A binder for this bacterial four-helix bundle protein has to cover a chemically mixed surface, where leucine, methionine and aromatic side chains lie among asparagines and charged groups. Burying the greasy parts is favorable, but each polar group covered along with them gives up water and needs a new partner.

Target sequence: MYSLKWHKNLSEEKWFNRSRGQQVLMIANELNRAKNHIVTGRTDSVNECYERAFELTDLTSSDPKWRGKLKELRRFREVLAMQYTAEKKDIRMNTLLYIHLIRLSAEASRLLFPAKTIPK

Starting binder, 77 residues: SKILEKILFKLLVIIMPLNQILPEVLEEAEEIERRGELATIPGRIRSKILKIIIKILLYIRDKLNKIHYKVEDKVWQ

The predicted pose of the binder on its target:
Amino acid sequence: MYSLKWHKNLSEEKWFNRSRGQQVLMIANELNRAKNHIVTGRTDSVNECYERAFELTDLTSSDPKWRGKLKELRRFREVLAMQYTAEKKDIRMNTLLYIHLIRLSAEASRLLFPAKTIPK
Amino acid sequence: SKILEKILFKLLVIIMPLNQILPEVLEEAEEIERRGELATIPGRIRSKILKIIIKILLYIRDKLNKIHYKVEDKVWQ
């Protein structure tokens, strides 16, 4: 890929130097912003967020750190593409994508889902 | 490794808890306030204060996200 539309100066070297949690958090931030744009009806802004997320996801899929979860990343991308091409953006699907993505990283899960689920 | 990289992920750590505040929570609080379903005077005051706090937090979140994009662009250069 000669250049990215949104992350024009982002190289594989710079991206791969991020931990898996940092990479997940940055992609998840785009889904969170997309959610806010769905609520306000700004479909062009939703699509921009998803395009940014695609670029980061594709870079992440090329990172050797993700070889053990590549299938999960590819599934995430497939579902994101279905949401991106939908005429009406489903906020519940956006939330499911966000949660699923965060759960691919234990580091990100601990930061964002500090579930104080007390056993018993 | 660089100062900008540390700032970038510091902003993410701050923004991500704010991102758990859903805009729908504000809409629901506004609807409940409009319908007067919290009939007691203390309940109405509490709901109004919570609505204001949520509004402020959502505004701060949106501003921090914009700053984050600017920092991100500089980090990738």

All structures and substitution effects described here are inferred from computation, not measured.

In the starting model, the binder's first helix lays F9, L12 and M16 along the target, while E5 forms a salt bridge with target R18. From the second helix, Y69 meets a charged cluster and W76 settles beside target W15. This design is the current lead at the outset.

Upon N65M, in the binder's second helix, the complex is predicted to form less readily. The asparagine only grazes target N29 and R33, and with methionine the binder cannot be placed reliably. A longer, nonpolar side chain probably suits these polar neighbors poorly.

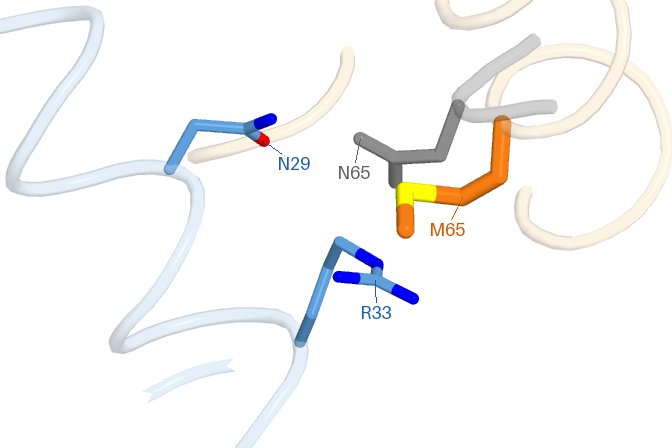
N65M beside target N29 and R33, with the old side chain gray, the new one orange and target residues blue. These views use one predicted model apiece and draw its polar contacts as dashes; some don't hold up in repeat predictions, and the text doesn't count them.

The F9R/E27R candidate is predicted to bind less tightly than the current lead. In the first helix, F9 rests against target R18, Q22 and M26, whereas E27 has no lasting partner. The new arrangement is uncertain. Trading a ring for a positive charge near target R18 is a plausible cause, though the two substitutions are not separated.

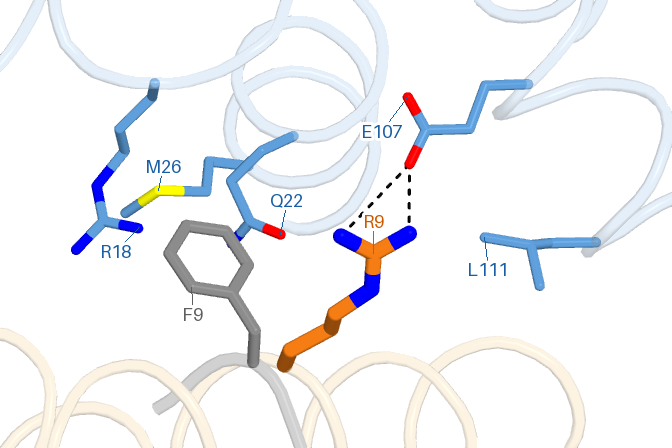
F9R with target R18, Q22, M26, E107 and L111.

Relative to the current lead, F9A is predicted to make a poorer binder. Alanine removes the ring that covers target R18, Q22 and M26, and no dependable binding geometry emerges. This design appears to rely on that packing.

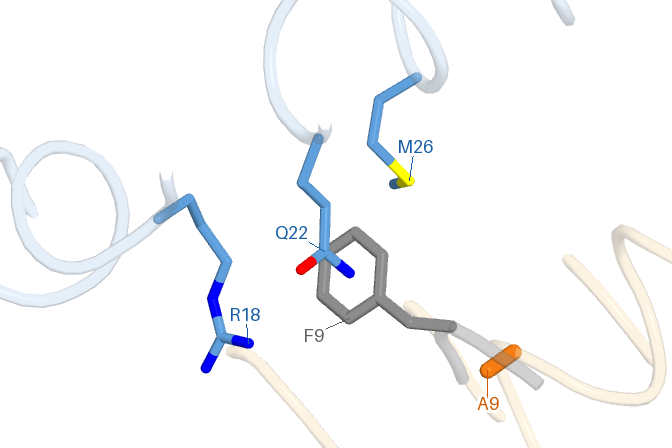
F9A with target R18, Q22 and M26.

One would expect the N65D candidate to bind about as tightly as the current lead. Aspartate keeps asparagine's size and turns a glancing contact with target R33 into packing and a salt bridge, while binder N19 shifts its hydrogen bond from target N29 to N36. The ion pair may only repay the cost of desolvating the charge, and the substitution is not kept.

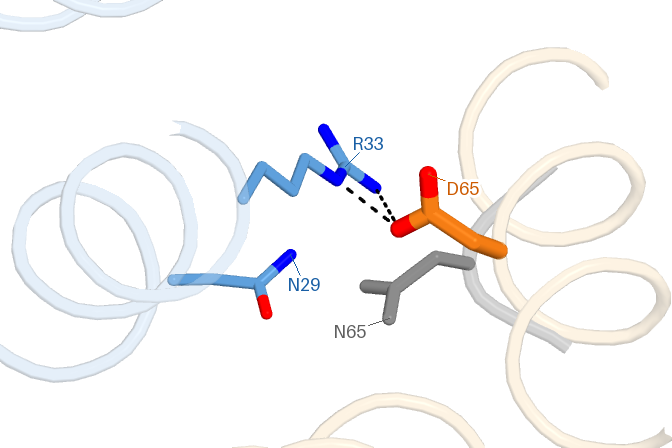
N65D beside target N29 and R33.

Following P17K, in the first helix, the complex shows greatly improved predicted binding, and this candidate becomes the current lead. Direct contacts explain little: proline brushes target L112, and lysine merely brushes L111. Binder Q20 gains packing against target L112, but F9 loses target R18 and M26, and binder N19 loses its hydrogen bond to target N29. The likelier explanation is the backbone. Proline lacks the amide hydrogen that a helix needs, so replacing it should steady the segment carrying binder M16 and Q20.

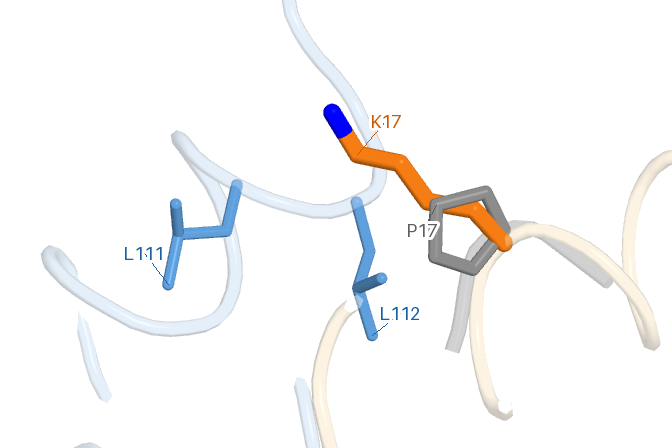
P17K near target L111 and L112.

S47A/E72Q, in the binder's second helix, weakens predicted binding. Position 47 has no steady contact either way, and glutamine lies against target M26 just as glutamate does. Further along, however, binder W76 and Q77 lose their backbone hydrogen bonds to target K14, and W76 leaves target N9. The binder's tail seems to loosen, though either substitution could be responsible.

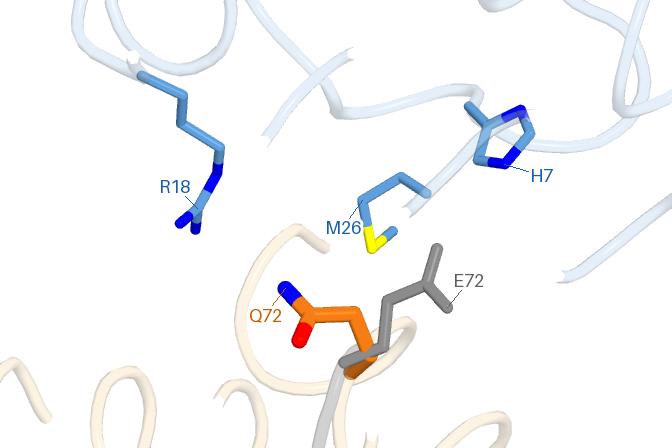
E72Q with target H7, R18 and M26.

Upon F9A, now in the presence of binder K17, the complex is predicted to form about as readily. The ring's packing against target Q22 and L25 dwindles to a light touch on Q22. A substitution that hurt earlier is thus tolerated, perhaps because a more regular helix depends less on this one contact. The lead retains F9.

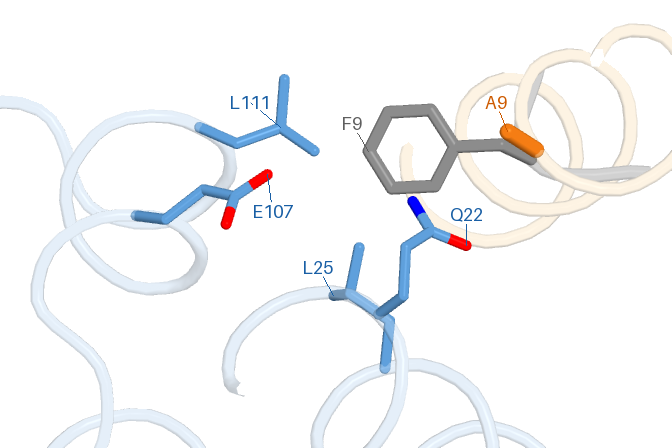
F9A with target Q22, L25, E107 and L111.

The M16W/E72G candidate is predicted to bind far less tightly than the current lead. Binder M16 normally sits among target A28, N29, Y98 and L112, and E72 leans on target M26, but the variant finds no convincing placement. Tryptophan could overfill the methionine's space, glycine could fray the second helix, or both.

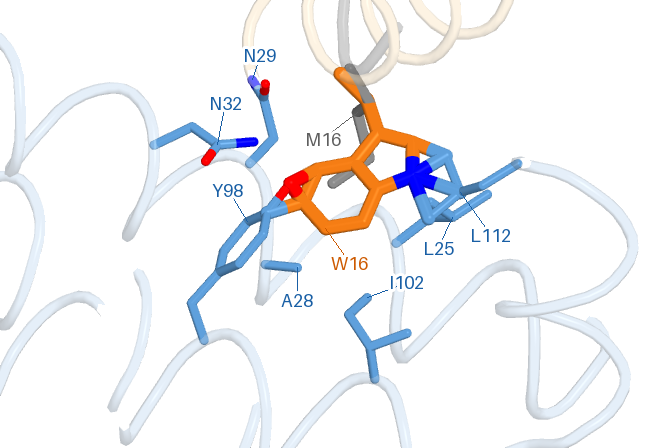
M16W among target L25, A28, N29, N32, Y98, I102 and L112.

Relative to the current lead, M16Q gives a roughly equivalent binder in the prediction and is not adopted. Glutamine fits against target L25, N29 and L112 and hydrogen-bonds to Y98 and the L25 backbone, while binder Q77 loses its bond to target K14. A polar group seems acceptable here when it is slender and finds partners.

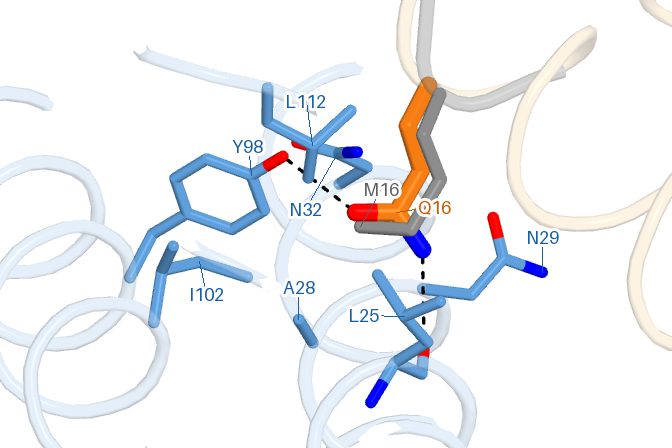
M16Q among target L25, A28, N29, N32, Y98, I102 and L112.

One would expect Y69N to bind much more weakly than the current lead. The tyrosine hydrogen-bonds to target E30 and R33 and lies against R33 and R52, whereas asparagine keeps no persistent contact. Although also polar, it is presumably too short to reach the cluster, and it offers the arginines no broad aromatic face.

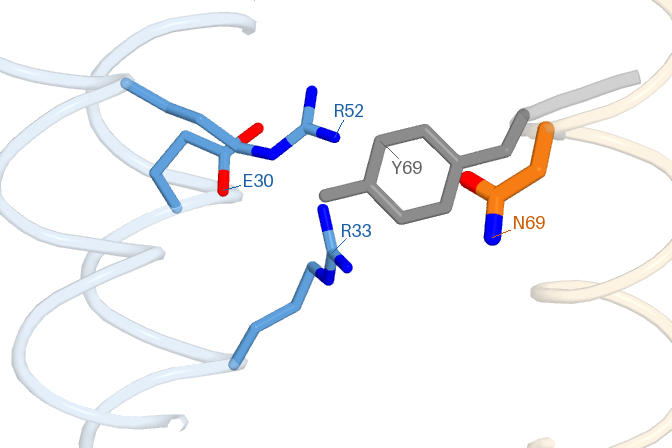
Y69N facing target E30, R33 and R52.

Following M16V, modelled binding is essentially unchanged, and so is the lead. Of methionine's neighbors on the target, valine retains only L112, while binder N19 gains a hydrogen bond to target N36. Filling this space completely appears unnecessary.

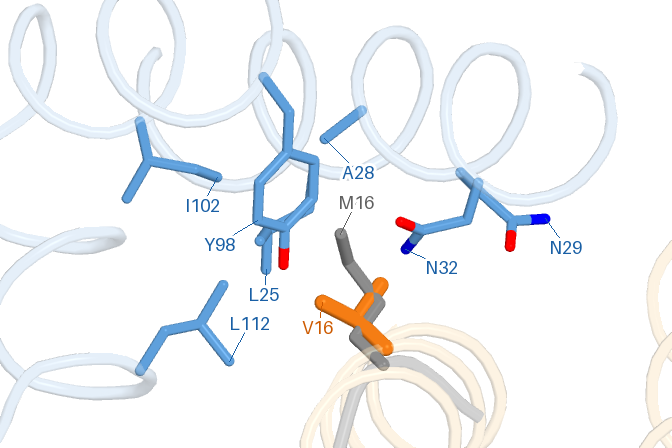
M16V among target L25, A28, N29, N32, Y98, I102 and L112.

Y69F/E72W in the binder sharply weakens predicted binding. Phenylalanine lacks the hydroxyl that bonds to target E30 and R33, and tryptophan adds bulk where E72 meets target M26. Either could disrupt the second helix's fit, but the resulting model is too uncertain to tell which.

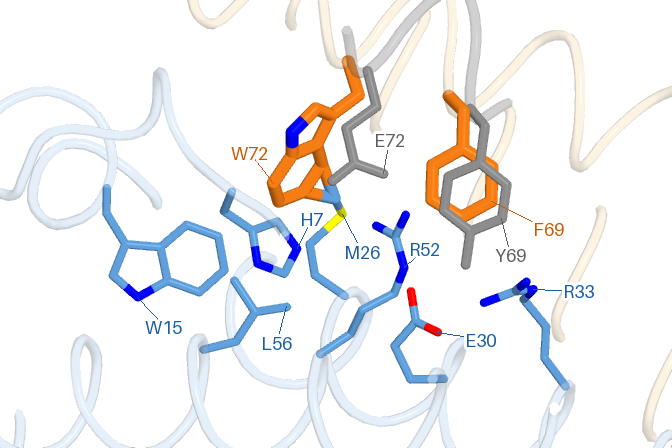
Y69F/E72W with target H7, W15, M26, E30, R33, R52 and L56.

Upon N65H, the complex is expected to form less readily. Histidine skims target N29 and R33, as asparagine does, and also N36, so the contacts do not explain the loss. With methionine also unfavorable and aspartate neutral, the position seems to prefer a small polar residue.

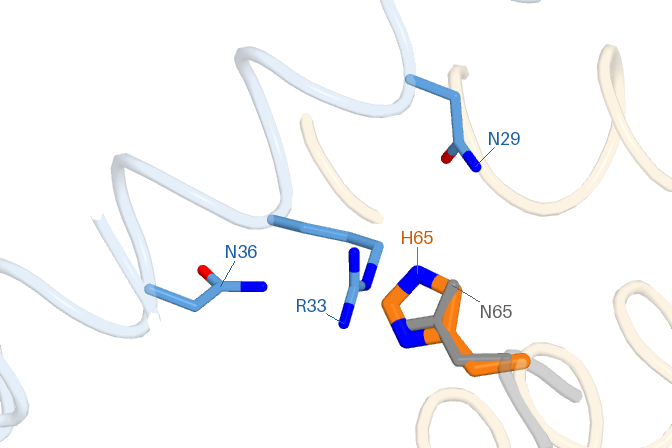
N65H beside target N29, R33 and N36.

Taken alone, M16L is predicted to bind about as tightly as the current lead. Leucine keeps target N29, Y98 and L112 and exchanges A28 for L25 and N32, while binder F9 picks up target L111. One medium-sized hydrophobic residue apparently serves as well as another, and methionine stays.

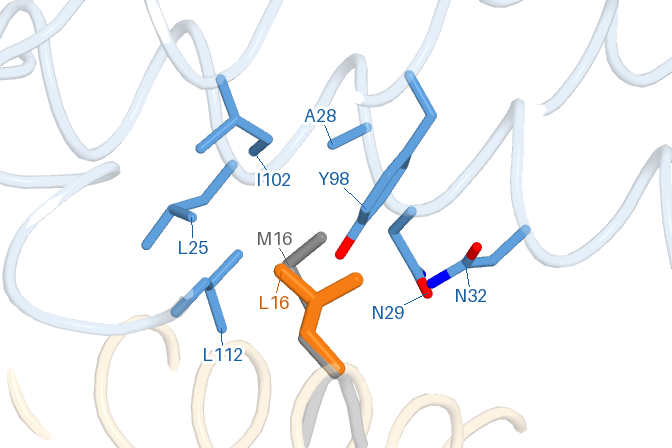
M16L among target L25, A28, N29, N32, Y98, I102 and L112.

Relative to the current lead, K17Y yields a comparable predicted binder, so lysine remains. Tyrosine goes beyond lysine's faint contact, hydrogen-bonding to the backbone of target L111 and resting on L112, although binder M16 loses target Y98. That such different residues perform alike suggests the earlier gain comes from removing proline.

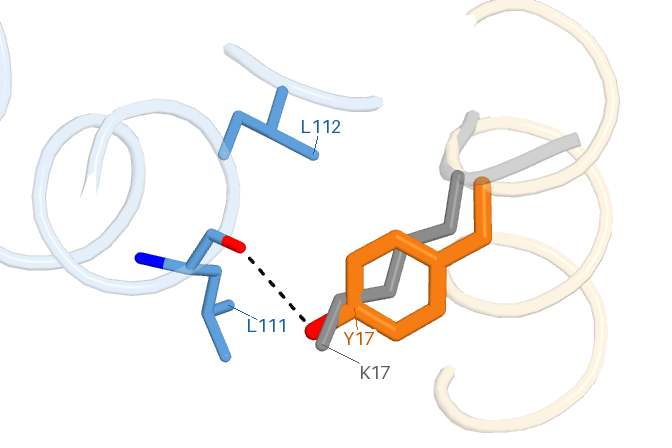
K17Y near target L111 and L112.

One would expect N19T/Q20F to bind far more weakly than the current lead. In the first helix, N19 lies against target N32, and Q20 both contacts target L112 and hydrogen-bonds to its backbone. The candidate has no trustworthy bound structure. Phenylalanine cannot supply that side-chain bond, and branched threonine is a mediocre helix former, so both may contribute.

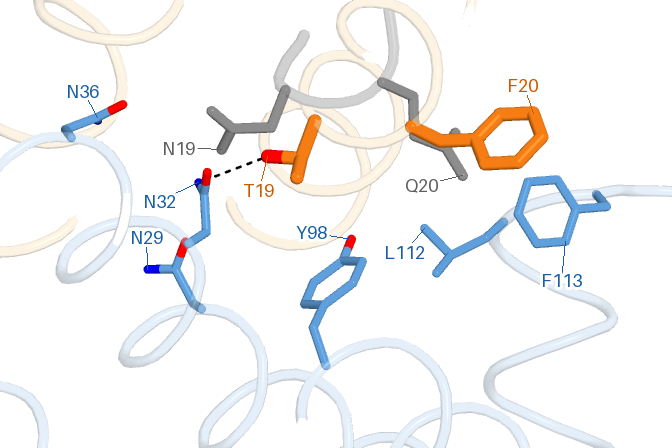
N19T/Q20F with target N29, N32, N36, Y98, L112 and F113.

Following L26E/R61I, computed binding improves greatly, and both substitutions enter the current lead. In the first helix, L26 has no regular partner, while glutamate just reaches target K35. In the second, R61 contacts and hydrogen-bonds to target N36, which isoleucine hardly touches. Target N36 instead gains a hydrogen bond from binder N19 and packing from binder L58. Removing the long arginine may let those residues close in, and the more negative charge may suit a patch bearing target R33 and K35, but the credit cannot be divided.

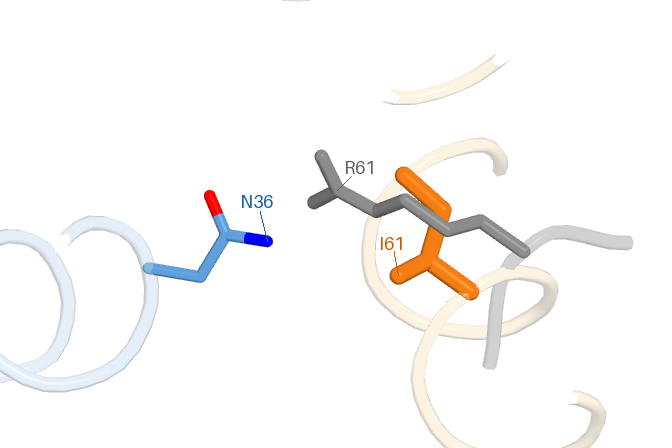
R61I beside target N36.

E26Q in the binder leaves predicted binding about as it is, and glutamate is retained. The faint contact with target K35 disappears at no evident cost, which suggests that a negative charge at binder position 26 is not essential to the preceding gain.

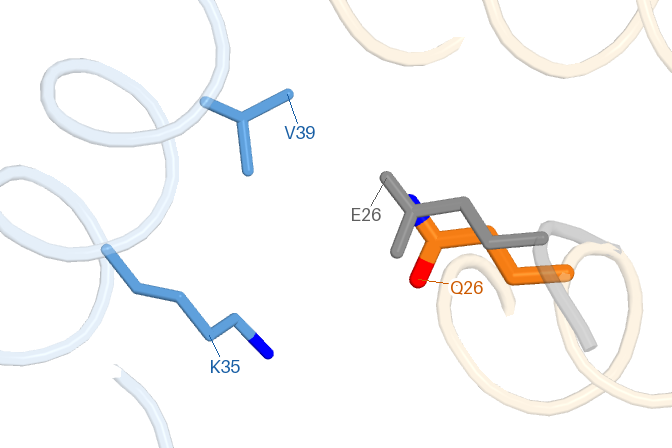
E26Q near target K35 and V39.

Upon P23N, the complex is predicted to form more readily, and the substitution is carried forward. Proline only grazes target K35, whereas asparagine hydrogen-bonds to it, although binder Q77 loses its backbone bond to target K14. Both the new bond and the removal of another proline from the first helix may help.

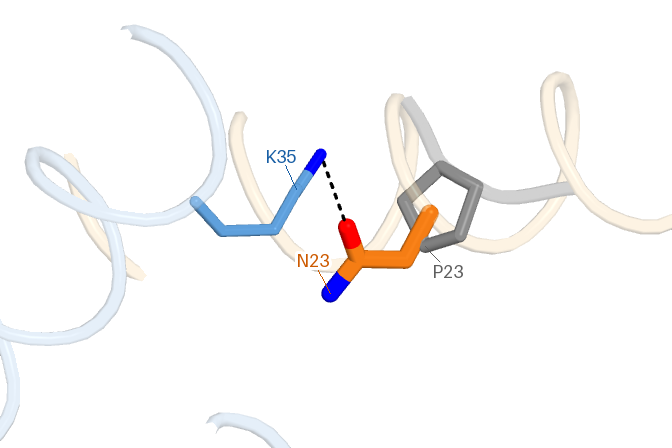
P23N beside target K35.

The best design overall is therefore P17K/P23N/L26E/R61I, predicted to bind far better than the start. Its interface is modelled with confidence, and in it binder E26 forms a salt bridge with target K35 and binder N65 hydrogen-bonds to target N29.

Final sequence: SKILEKILFKLLVIIMKLNQILNEVEEEAEEIERRGELATIPGRIRSKILKIIIKILLYIIDKLNKIHYKVEDKVWQ

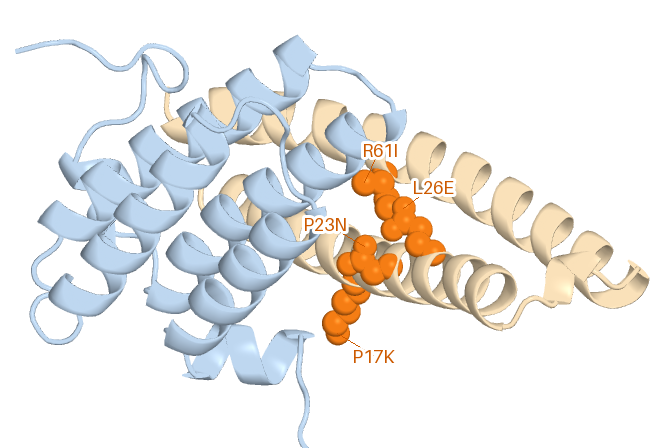
The final complex, with the target pale blue, the binder pale orange and side chains that differ from the start as orange spheres.

For this target, the predictions favor a first helix free of proline at positions 17 and 23, with polar side chains that have partners: N19 for target N36, Q20 for the backbone of target L112, and N23 for target K35. They also favor isoleucine at 61 together with glutamate or glutamine at 26. Binder F9, L12 and M16 supply the nonpolar packing, although F9 is dispensable once P17 is gone, and position 16 accepts leucine, valine or glutamine.

On the second helix, the clearest preference is for tyrosine at 69, reaching target E30, R33 and R52, with a small polar residue at 65 in preference to methionine or histidine. Binder W76 and E5 keep their places at the interface, though neither is varied. The predictions argue against shortening Y69 to asparagine and, less certainly because these substitutions come only in pairs, against replacing E72, changing N19 and Q20 together, or putting tryptophan at 16.